An arginine on a helix of YgiN, a quinol monooxygenase from Pseudonocardia endophytica, stood at the centre of the site addressed by an antibody Fv. In the starting design it formed a salt bridge with one light-chain loop and hydrogen bonds with the backbone of another.

Target sequence: MVARYRTAPADADDVARLLVDYAPQVRDEPGCVSFVAARSPDDPASFVLLEHYRDQSAFDQHVNSEHYAAVARDKIRPLLTERAVEFYDTVE

Starting Fv: VH: QVQLQESGPGLVKPSQTLSLTCTVSAYSITGGGHWNWIRQHPGKGLEWIGYILSSGRIIYNPSLKSRVTISRDTSKNQFSLKLSSVTAADTAVYYCARVGEKGSDNSWGQGTTLTVSS VL: DIQMTQSPSSLSASVGDRVTITCRASQNILNELAWYQQKPGKVPKPLIYSASNLQSGVPSRFSGSGSGTDFTLTISSLQPEDVATYFCHQIGSRLWTFGAGTKLELK

Folding the sequences together gives this model.
Amino acid sequence: MVARYRTAPADADDVARLLVDYAPQVRDEPGCVSFVAARSPDDPASFVLLEHYRDQSAFDQHVNSEHYAAVARDKIRPLLTERAVEFYDTVE
Amino acid sequence: QVQLQESGPGLVKPSQTLSLTCTVSAYSITGGGHWNWIRQHPGKGLEWIGYILSSGRIIYNPSLKSRVTISRDTSKNQFSLKLSSVTAADTAVYYCARVGEKGSDNSWGQGTTLTVSS
Amino acid sequence: DIQMTQSPSSLSASVGDRVTITCRASQNILNELAWYQQKPGKVPKPLIYSASNLQSGVPSRFSGSGSGTDFTLTISSLQPEDVATYFCHQIGSRLWTFGAGTKLELK
């Protein structure tokens, strides 16, 4: 999954900090293969998340997790002026 | 279990400011979740007005943002809605609701009817 | 803003019928959709959270399915007490949106 975030400029550092806290919790999920959050150097209010889960069941467990609700939904989401998600299958 | 109760005037005149209060018991409004105001026009669907987070951050429905203010009083465990310049189109049942960190944590007040009448 | 298109706007069905109500989101909201039941004069009652999880005390004849943009509420065998209006609700963005509702009546 690829997620694209945009924030207000004033909130960008807070979102970065929340993503630093959030990323290890996602990586600890049994079904998470990888999770990378990146911030654009040219547009500090723009972020991309590269998320890889083993299958649909692993992704369902991710969105139902306590850390997803507590951090992603309750703390990060309200700071996002834009959020888009796209799904891909790995070519391997 | 968290309990929510709306209170307000029941009747307001056009151009006045509507003021509603949600009193919360058995749970702190600083304890987590989204603390919402939602309304329903007679015979119509549900319209989300906005929420306040436990942090104090507020998000409004853009269609109402110019007229709406949400606030809280943590010492009274209350959060409030003000809607300015009301018209007959603002006649509705107004609900307060908590949606917690878990999706199963979903609690609503009983609703309070507001009528805007000249 | 994420628009929610709920269909049908109304339907009539007989006791024992399988009933299907749909919601479509204008963009991907993952599983971040809830379903509510509202009887006349009553507060909306939460039925389903995260697209498919039943709230406590909700009868097993209710089920939710879907992810992404297309979501379905199903009543496997309609009972008289299921006469109500049903709403979907998206929380996939910071701005929340309800569907317009589906009024379910007995034939």

All structures and outcomes described here were predicted by a model, and none was measured. Residues are numbered sequentially along each chain, not by an antibody scheme.

That arginine, target R77, was held by light-chain E32, I91 and G92. Light-chain CDR-L1 also covered a hydrophobic patch of target F59, V63, V85 and F87, while the heavy chain reached target D11, E66, A70, D74, P78 and L79. Each variant was compared with its parent, the best design up to that point.

## Variant 1: light-chain 92 and 93

Light-chain G92->Q/S93->E was expected to hurt. In the parent, the G92 backbone hydrogen-bonded to target R77 and R83, and S93 only grazed R77. The variant could not be placed reliably on the target, so its contacts offered no explanation, and it was dropped.

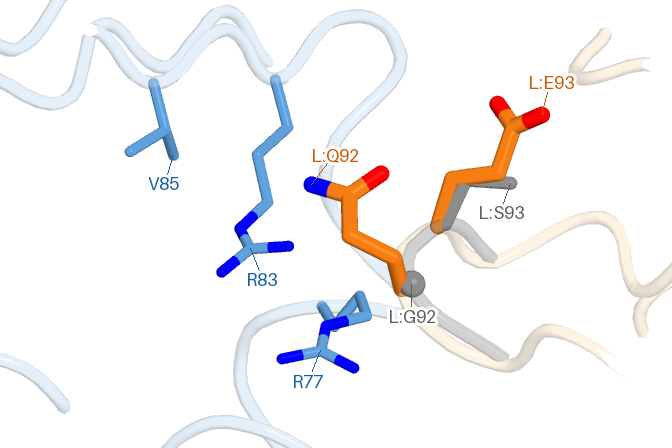
Light-chain G92->Q/S93->E is shown near target R77, R83 and V85, with old side chains gray, new ones orange and target residues blue. Throughout, dashed lines are the polar contacts of just the one model drawn; a bond that most other predictions lack is treated as absent in the text.

## Variant 2: heavy-chain 34, light-chain 30

Heavy-chain H34->S/light-chain L30->Q was also expected to hurt. H34 had rested against target D74, and L30 against target F59, V85 and F87. No dependable pose emerged. A polar amide probably suited that hydrophobic patch poorly, although losing the histidine may have mattered too.

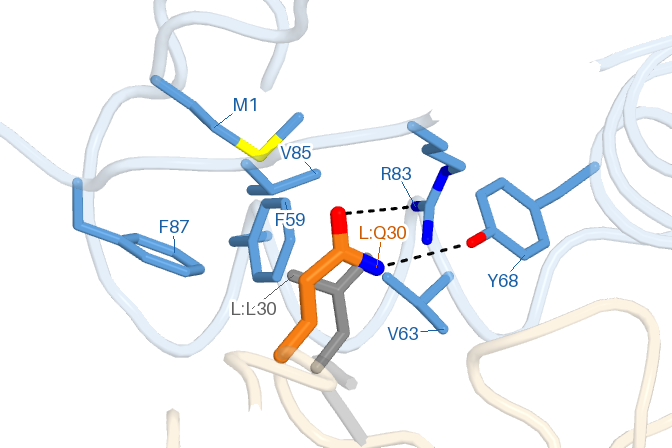
Light-chain L30->Q is shown among target F59, V63, V85 and F87.

## Variant 3: heavy-chain 102, light-chain 92

Together, heavy-chain K102->M/light-chain G92->D were expected to hurt. Methionine could not keep the lysine's salt bridge to target E66, and aspartate added a side chain where the glycine backbone met target R77 and R83. The pose was uncertain, and either edit could have been responsible.

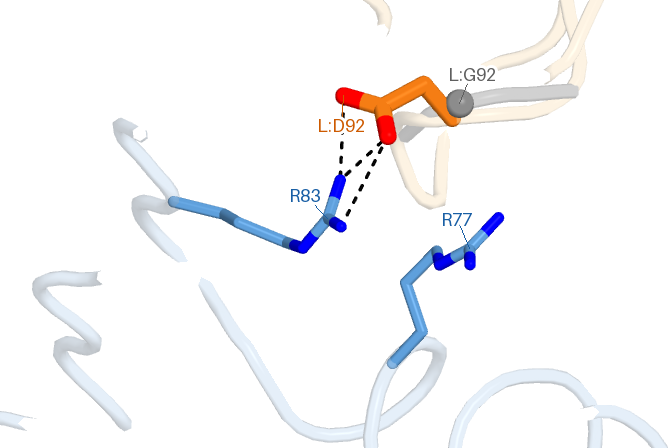
Light-chain G92->D is shown beside target R77 and R83.

## Variant 4: light-chain 92 and 93

Light-chain G92->E/S93->Q was expected to make little difference, and the parent stayed. E92 kept the backbone hydrogen bonds to target R77 and R83, and its side chain lay along R83 in a salt bridge. Q93 hydrogen-bonded to the R83 backbone, and light-chain N28 gained contact with target F87. Glycine thus appeared replaceable here, but the added contacts brought no net benefit.

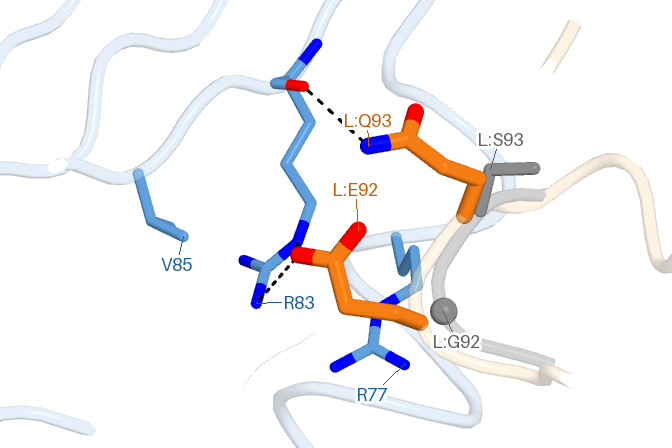
Light-chain G92->E/S93->Q is shown with target R77, R83 and V85.

## Variant 5: heavy-chain 59, light-chain 94

The pair heavy-chain I59->F/light-chain R94->M was expected to hurt. I59 had merely brushed target P78, whereas R94 lay across target R77, P78 and T81 and hydrogen-bonded to the L80 backbone. A methionine side chain could not donate that bond, a plausible cost, but the edits were not separated and no trustworthy pose was found.

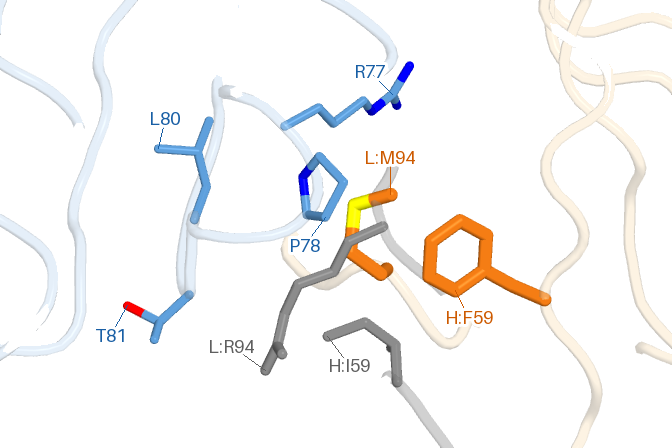
Heavy-chain I59->F/light-chain R94->M is shown near target R77, P78, L80 and T81.

## Variant 6: heavy-chain 102, light-chain 28

Heavy-chain K102->G/light-chain N28->R was expected to hurt. It removed the salt bridge to target E66 and put a long, charged side chain where asparagine had touched target V85. Either might have been costly; the new contacts could not be established.

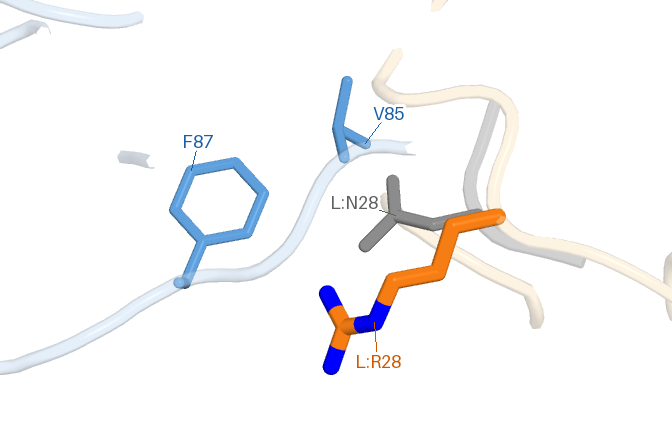
Light-chain N28->R is overlaid on the parent's pose beside target V85 and F87.

## Variant 7: light-chain 94

On its own, light-chain R94->K was expected to hurt, and it left the pose in doubt. Positive charge alone was evidently insufficient. Arginine's reach and flat guanidinium group probably let it cover target P78 and T81 while hydrogen-bonding to the L80 backbone.

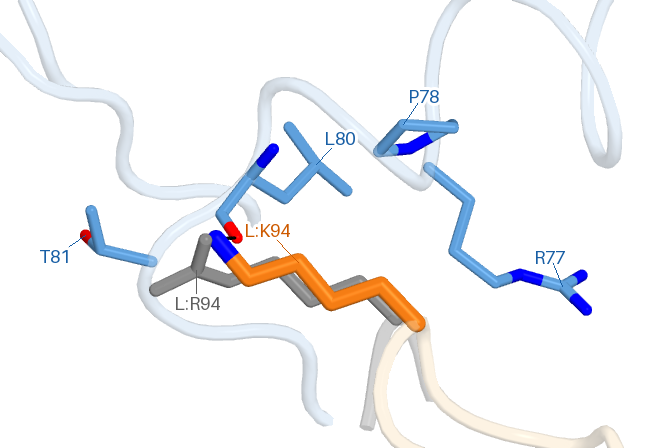
Light-chain R94->K is shown against target R77, P78, L80 and T81.

## Variant 8: light-chain 28 and 32

Light-chain N28->R/E32->F was expected to hurt. E32 had hydrogen-bonded to target Y68 and paired with R77, and phenylalanine could do neither. With no reliable pose, that loss could not be told apart from the effect of the new arginine near target V85.

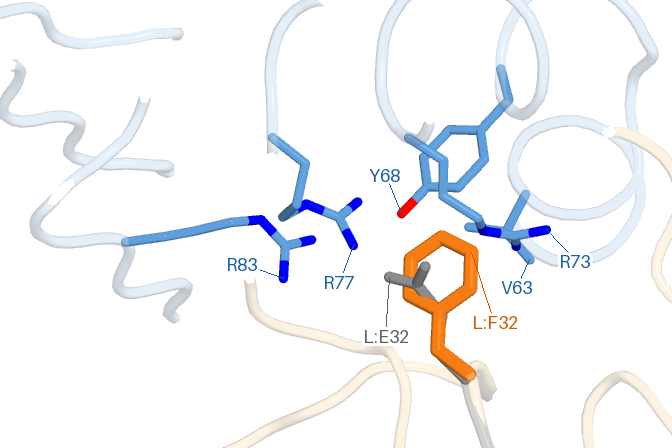
Light-chain E32->F is overlaid on the parent's pose near target Y68, R73, R77 and R83.

## Variant 9: heavy-chain 57

The single edit heavy-chain R57->Y was expected to hurt. The arginine had formed a salt bridge with target D11 and leaned on L79. Tyrosine offered surface for packing but no charge, so the missing bridge was a likely cause, although the variant's placement was unresolved.

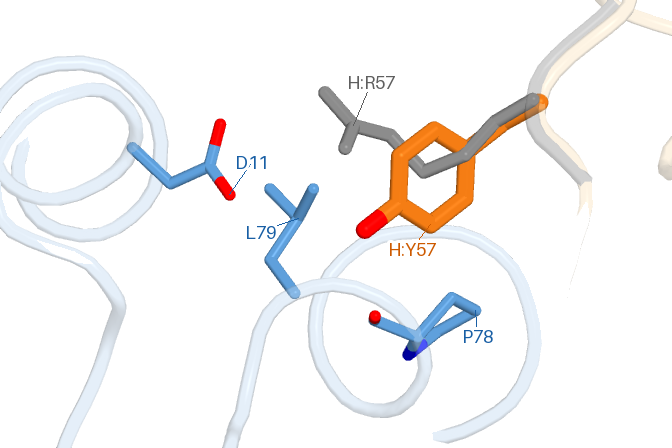
Heavy-chain R57->Y is overlaid on the parent's pose with target D11, P78 and L79.

## Variant 10: heavy-chain 51 and 57

Heavy-chain Y51->N/R57->K was likewise expected to hurt, and gave no convincing pose. Lysine kept the charge but may have reached target D11 and L79 less well. Y51 had scarcely met target P78, yet its ring could have supported neighbouring loops.

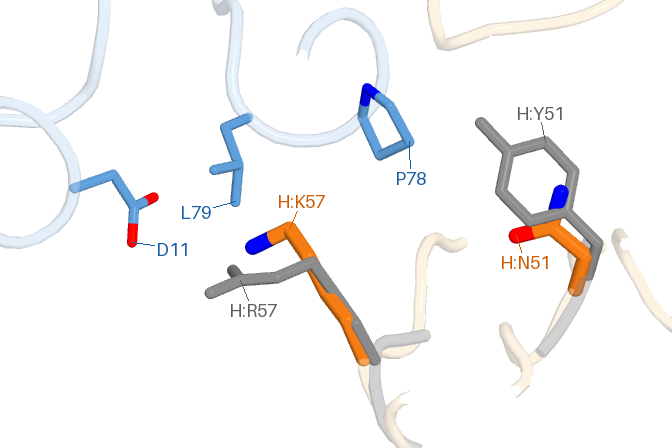
Heavy-chain Y51->N/R57->K is shown near target D11, P78 and L79.

## Variant 11: light-chain 31 and 50

In combination, light-chain N31->D/S50->F were expected to hurt. N31 had sat against target V63, and S50 at the edge of target N64. A charge beside valine or a bulky ring in place of serine might have fitted badly, but the pose was too uncertain to tell.

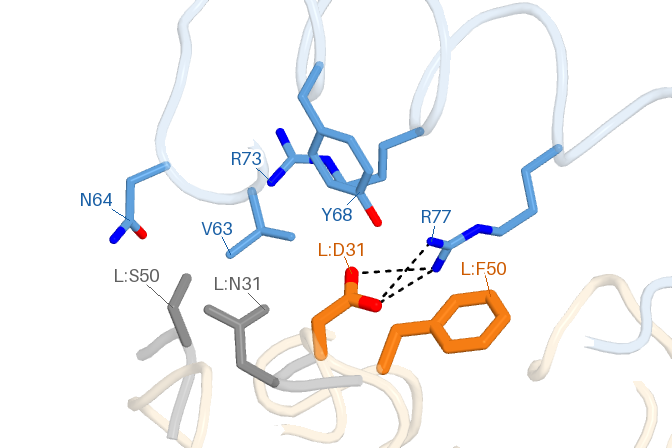
Light-chain N31->D/S50->F is shown beside target V63, N64 and Y68.

## Variant 12: heavy-chain 51, light-chain 94

Heavy-chain Y51->L/light-chain R94->P was expected to hurt, with no settled pose. Proline lacked the arginine's reach toward target L80 and T81 and may have distorted CDR-L3. This agreed with the earlier edits of R94, though replacing Y51 near target P78 could have contributed.

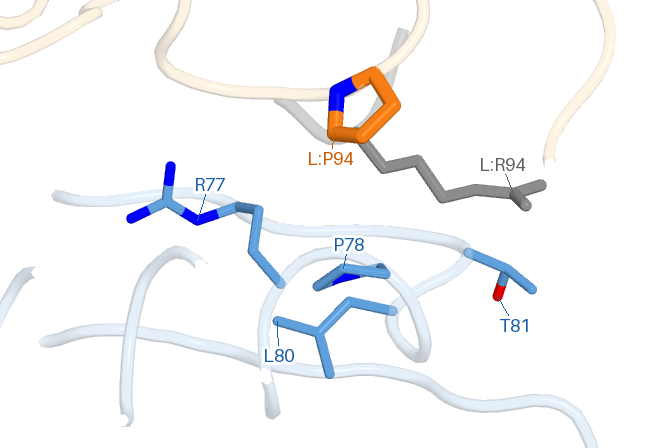
Light-chain R94->P is overlaid on the parent's pose by target R77, P78, L80 and T81.

## Variant 13: light-chain 30 and 31

Adjacent aspartates, light-chain L30->D/N31->D, were expected to hurt. The old side chains had covered target F59, V63, V85 and F87, where carboxylates would presumably have shed water with little compensation. No credible pose resulted, and the starting design remained the parent.

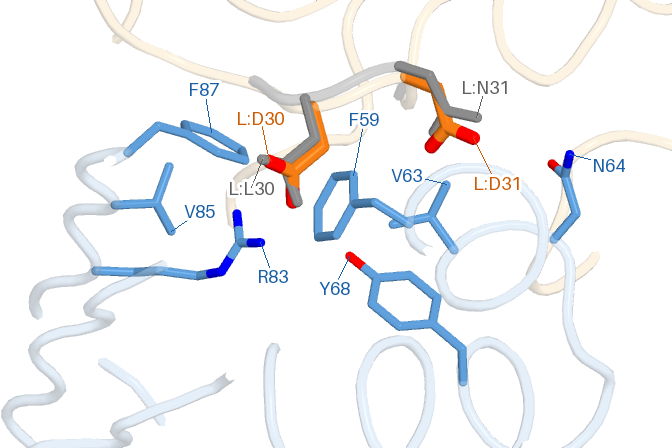
Light-chain L30->D/N31->D is overlaid on the parent's pose against target F59, V63, V85 and F87.

## Variant 14: heavy-chain 99 and 103

Heavy-chain V99->N/G103->T was expected to help, and both edits were carried forward. Neither old residue had made persistent contact with the target. N99 still made none, but T103 hydrogen-bonded to target R73. Heavy-chain E101 also lost its contact with target A70 and its closeness to the similarly charged D74. The new bond and relief of that repulsion may both have contributed, and neither edit could be credited alone.

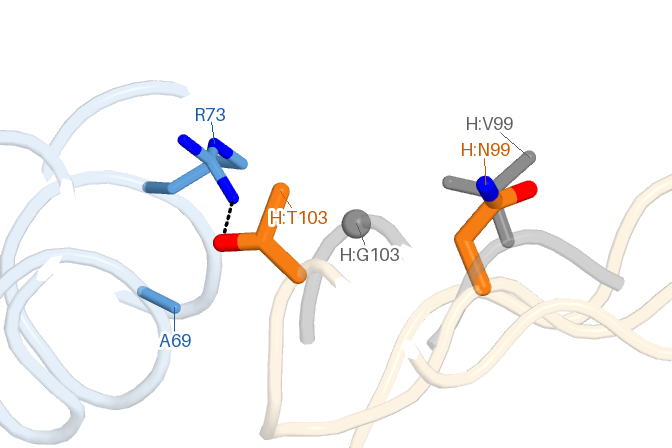
Heavy-chain V99->N/G103->T is shown with target A69 and R73.

## Variant 15: light-chain 31

Light-chain N31->L was expected to help and gave the next parent. The asparagine had touched target V63 and hydrogen-bonded to N64; leucine gave up that bond and fitted against target D60 and V63. A nonpolar side chain apparently suited this rim of the hydrophobic patch.

The benefit may also have been indirect. The backbones of heavy-chain G100 and E101 gained hydrogen bonds to target R73, and light-chain L30 reached target M1. In exchange, heavy-chain H34 lost a hydrogen bond to target D74, and target R73 lost a salt bridge with light-chain E32 and contact with light-chain I91.

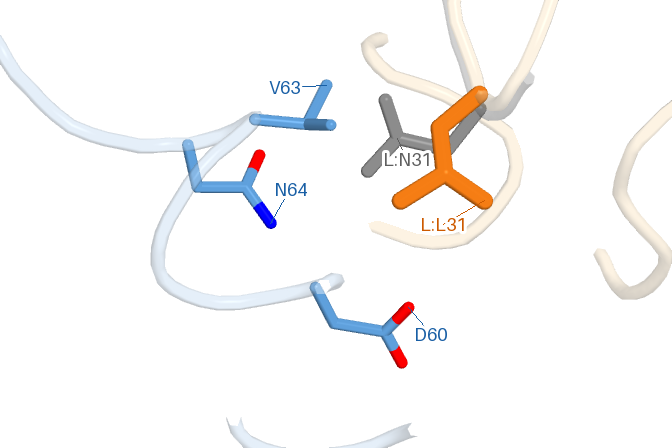
Light-chain N31->L is shown beside target D60, V63 and N64.

## Variant 16: heavy-chain 100, light-chain 31

Heavy-chain G100->K/light-chain L31->N was expected to hurt greatly, and the parent was kept. N31 regained its bond to target N64 but left D60, while K100 lacked the glycine's backbone bond to target R73. Hydrogen bonds from heavy-chain T103 to R73 and light-chain S50 to N64 also disappeared, as did light-chain L30's contact with target M1, although light-chain G92 gained a backbone bond to target R77. Undoing the leucine probably explained part of the decline, and a loosened hold on R73 may have added to it.

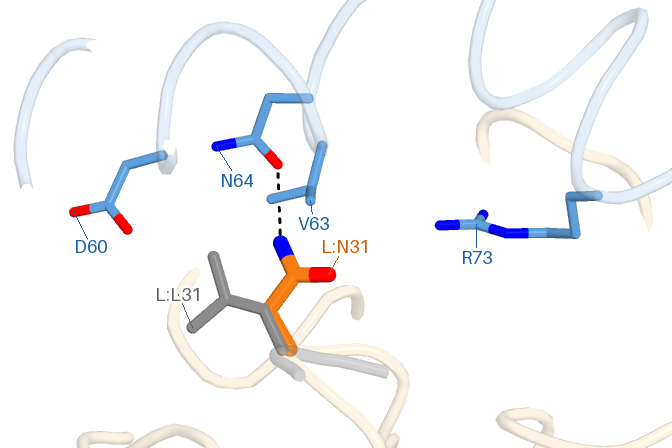
Light-chain L31->N is shown near target D60, V63, N64 and R73.

## Variant 17: light-chain 30 and 32

The double edit light-chain L30->P/E32->D was expected to help and was adopted. Proline still covered target F59, V85 and F87 but no longer reached M1. Aspartate kept the hydrogen bond to target Y68 and the salt bridges to R77 and R83, without glutamate's packing against Y68. Heavy-chain E101 lost its backbone bond to target R73. These contacts did not explain the gain; a stiffer loop and a shorter acid may have lowered the cost of ordering CDR-L1.

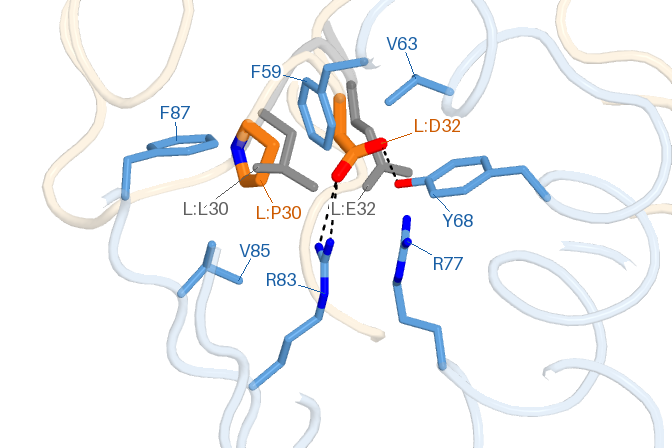
Light-chain L30->P/E32->D is shown among target F59, Y68, R77, R83, V85 and F87.

## Variant 18: heavy-chain 53, light-chain 31

Heavy-chain L53->Y/light-chain L31->F was expected to hurt severely and was dropped. Y53 touched target D74 as well as P78, and F31 exchanged target D60 for Y68 and F87 while keeping F59 and V63. The Fv moved, however, separating heavy-chain R57 from target L79, light-chain N28 from target V85, and light-chain P30 from target F59. One or both rings may have been too large for the parent's fit.

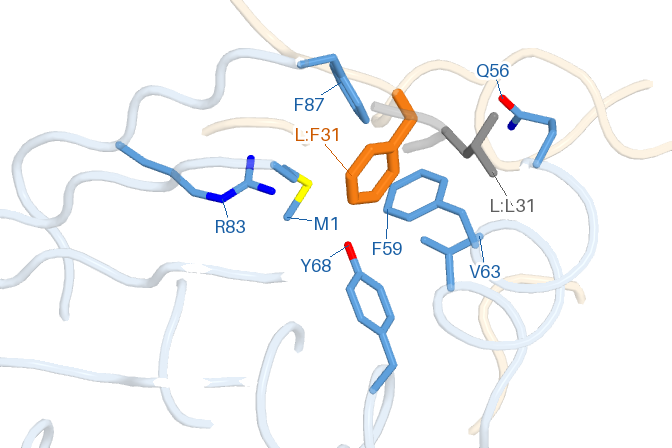
Light-chain L31->F is shown against target F59, V63, Y68 and F87.

## The resulting design

Variant 17 was the best overall. Its accumulated edits, heavy-chain V99->N/G103->T and light-chain L30->P/N31->L/E32->D, were expected to help greatly relative to the start, and its interface was predicted with confidence.

Final Fv: VH: QVQLQESGPGLVKPSQTLSLTCTVSAYSITGGGHWNWIRQHPGKGLEWIGYILSSGRIIYNPSLKSRVTISRDTSKNQFSLKLSSVTAADTAVYYCARNGEKTSDNSWGQGTTLTVSS VL: DIQMTQSPSSLSASVGDRVTITCRASQNIPLDLAWYQQKPGKVPKPLIYSASNLQSGVPSRFSGSGSGTDFTLTISSLQPEDVATYFCHQIGSRLWTFGAGTKLELK

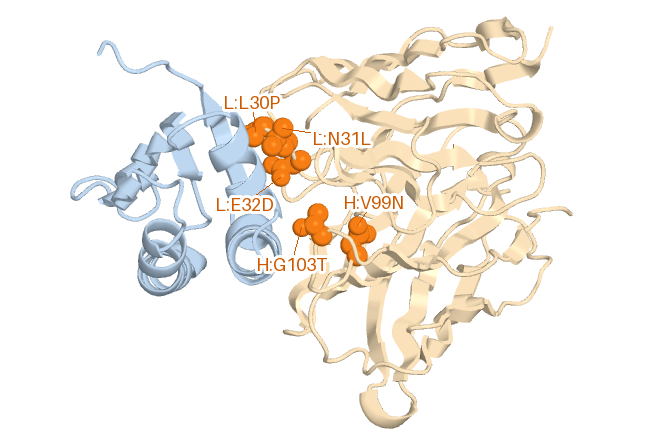
The whole final complex is shown with the target pale blue, the Fv pale orange and the side chains that differ from the start as orange spheres.

## What the site favored

The predictions favored moderately sized nonpolar residues, proline and leucine, at light-chain 30 and 31 over target F59, V63, V85 and F87. Beside them, they favored an acid at light-chain 32 to engage target Y68, R77 and R83, with the backbone of light-chain 91 and 92 holding the same arginines. Arginine was preferred at light-chain 94, along target P78 to T81, and at heavy-chain 57, opposite target D11. In CDR-H3, they favored heavy-chain N99 and T103 as a pair, with the G100 backbone bonded to target R73.

The edits most clearly disfavored were lysine at light-chain 94 and tyrosine at heavy-chain 57, each tested alone. With less certainty, because the edits came in pairs, the predictions also argued against polar or charged residues over the hydrophobic patch, removal of the light-chain 32 acid, lysine at heavy-chain 100, and aromatic rings placed together at light-chain 31 and heavy-chain 53.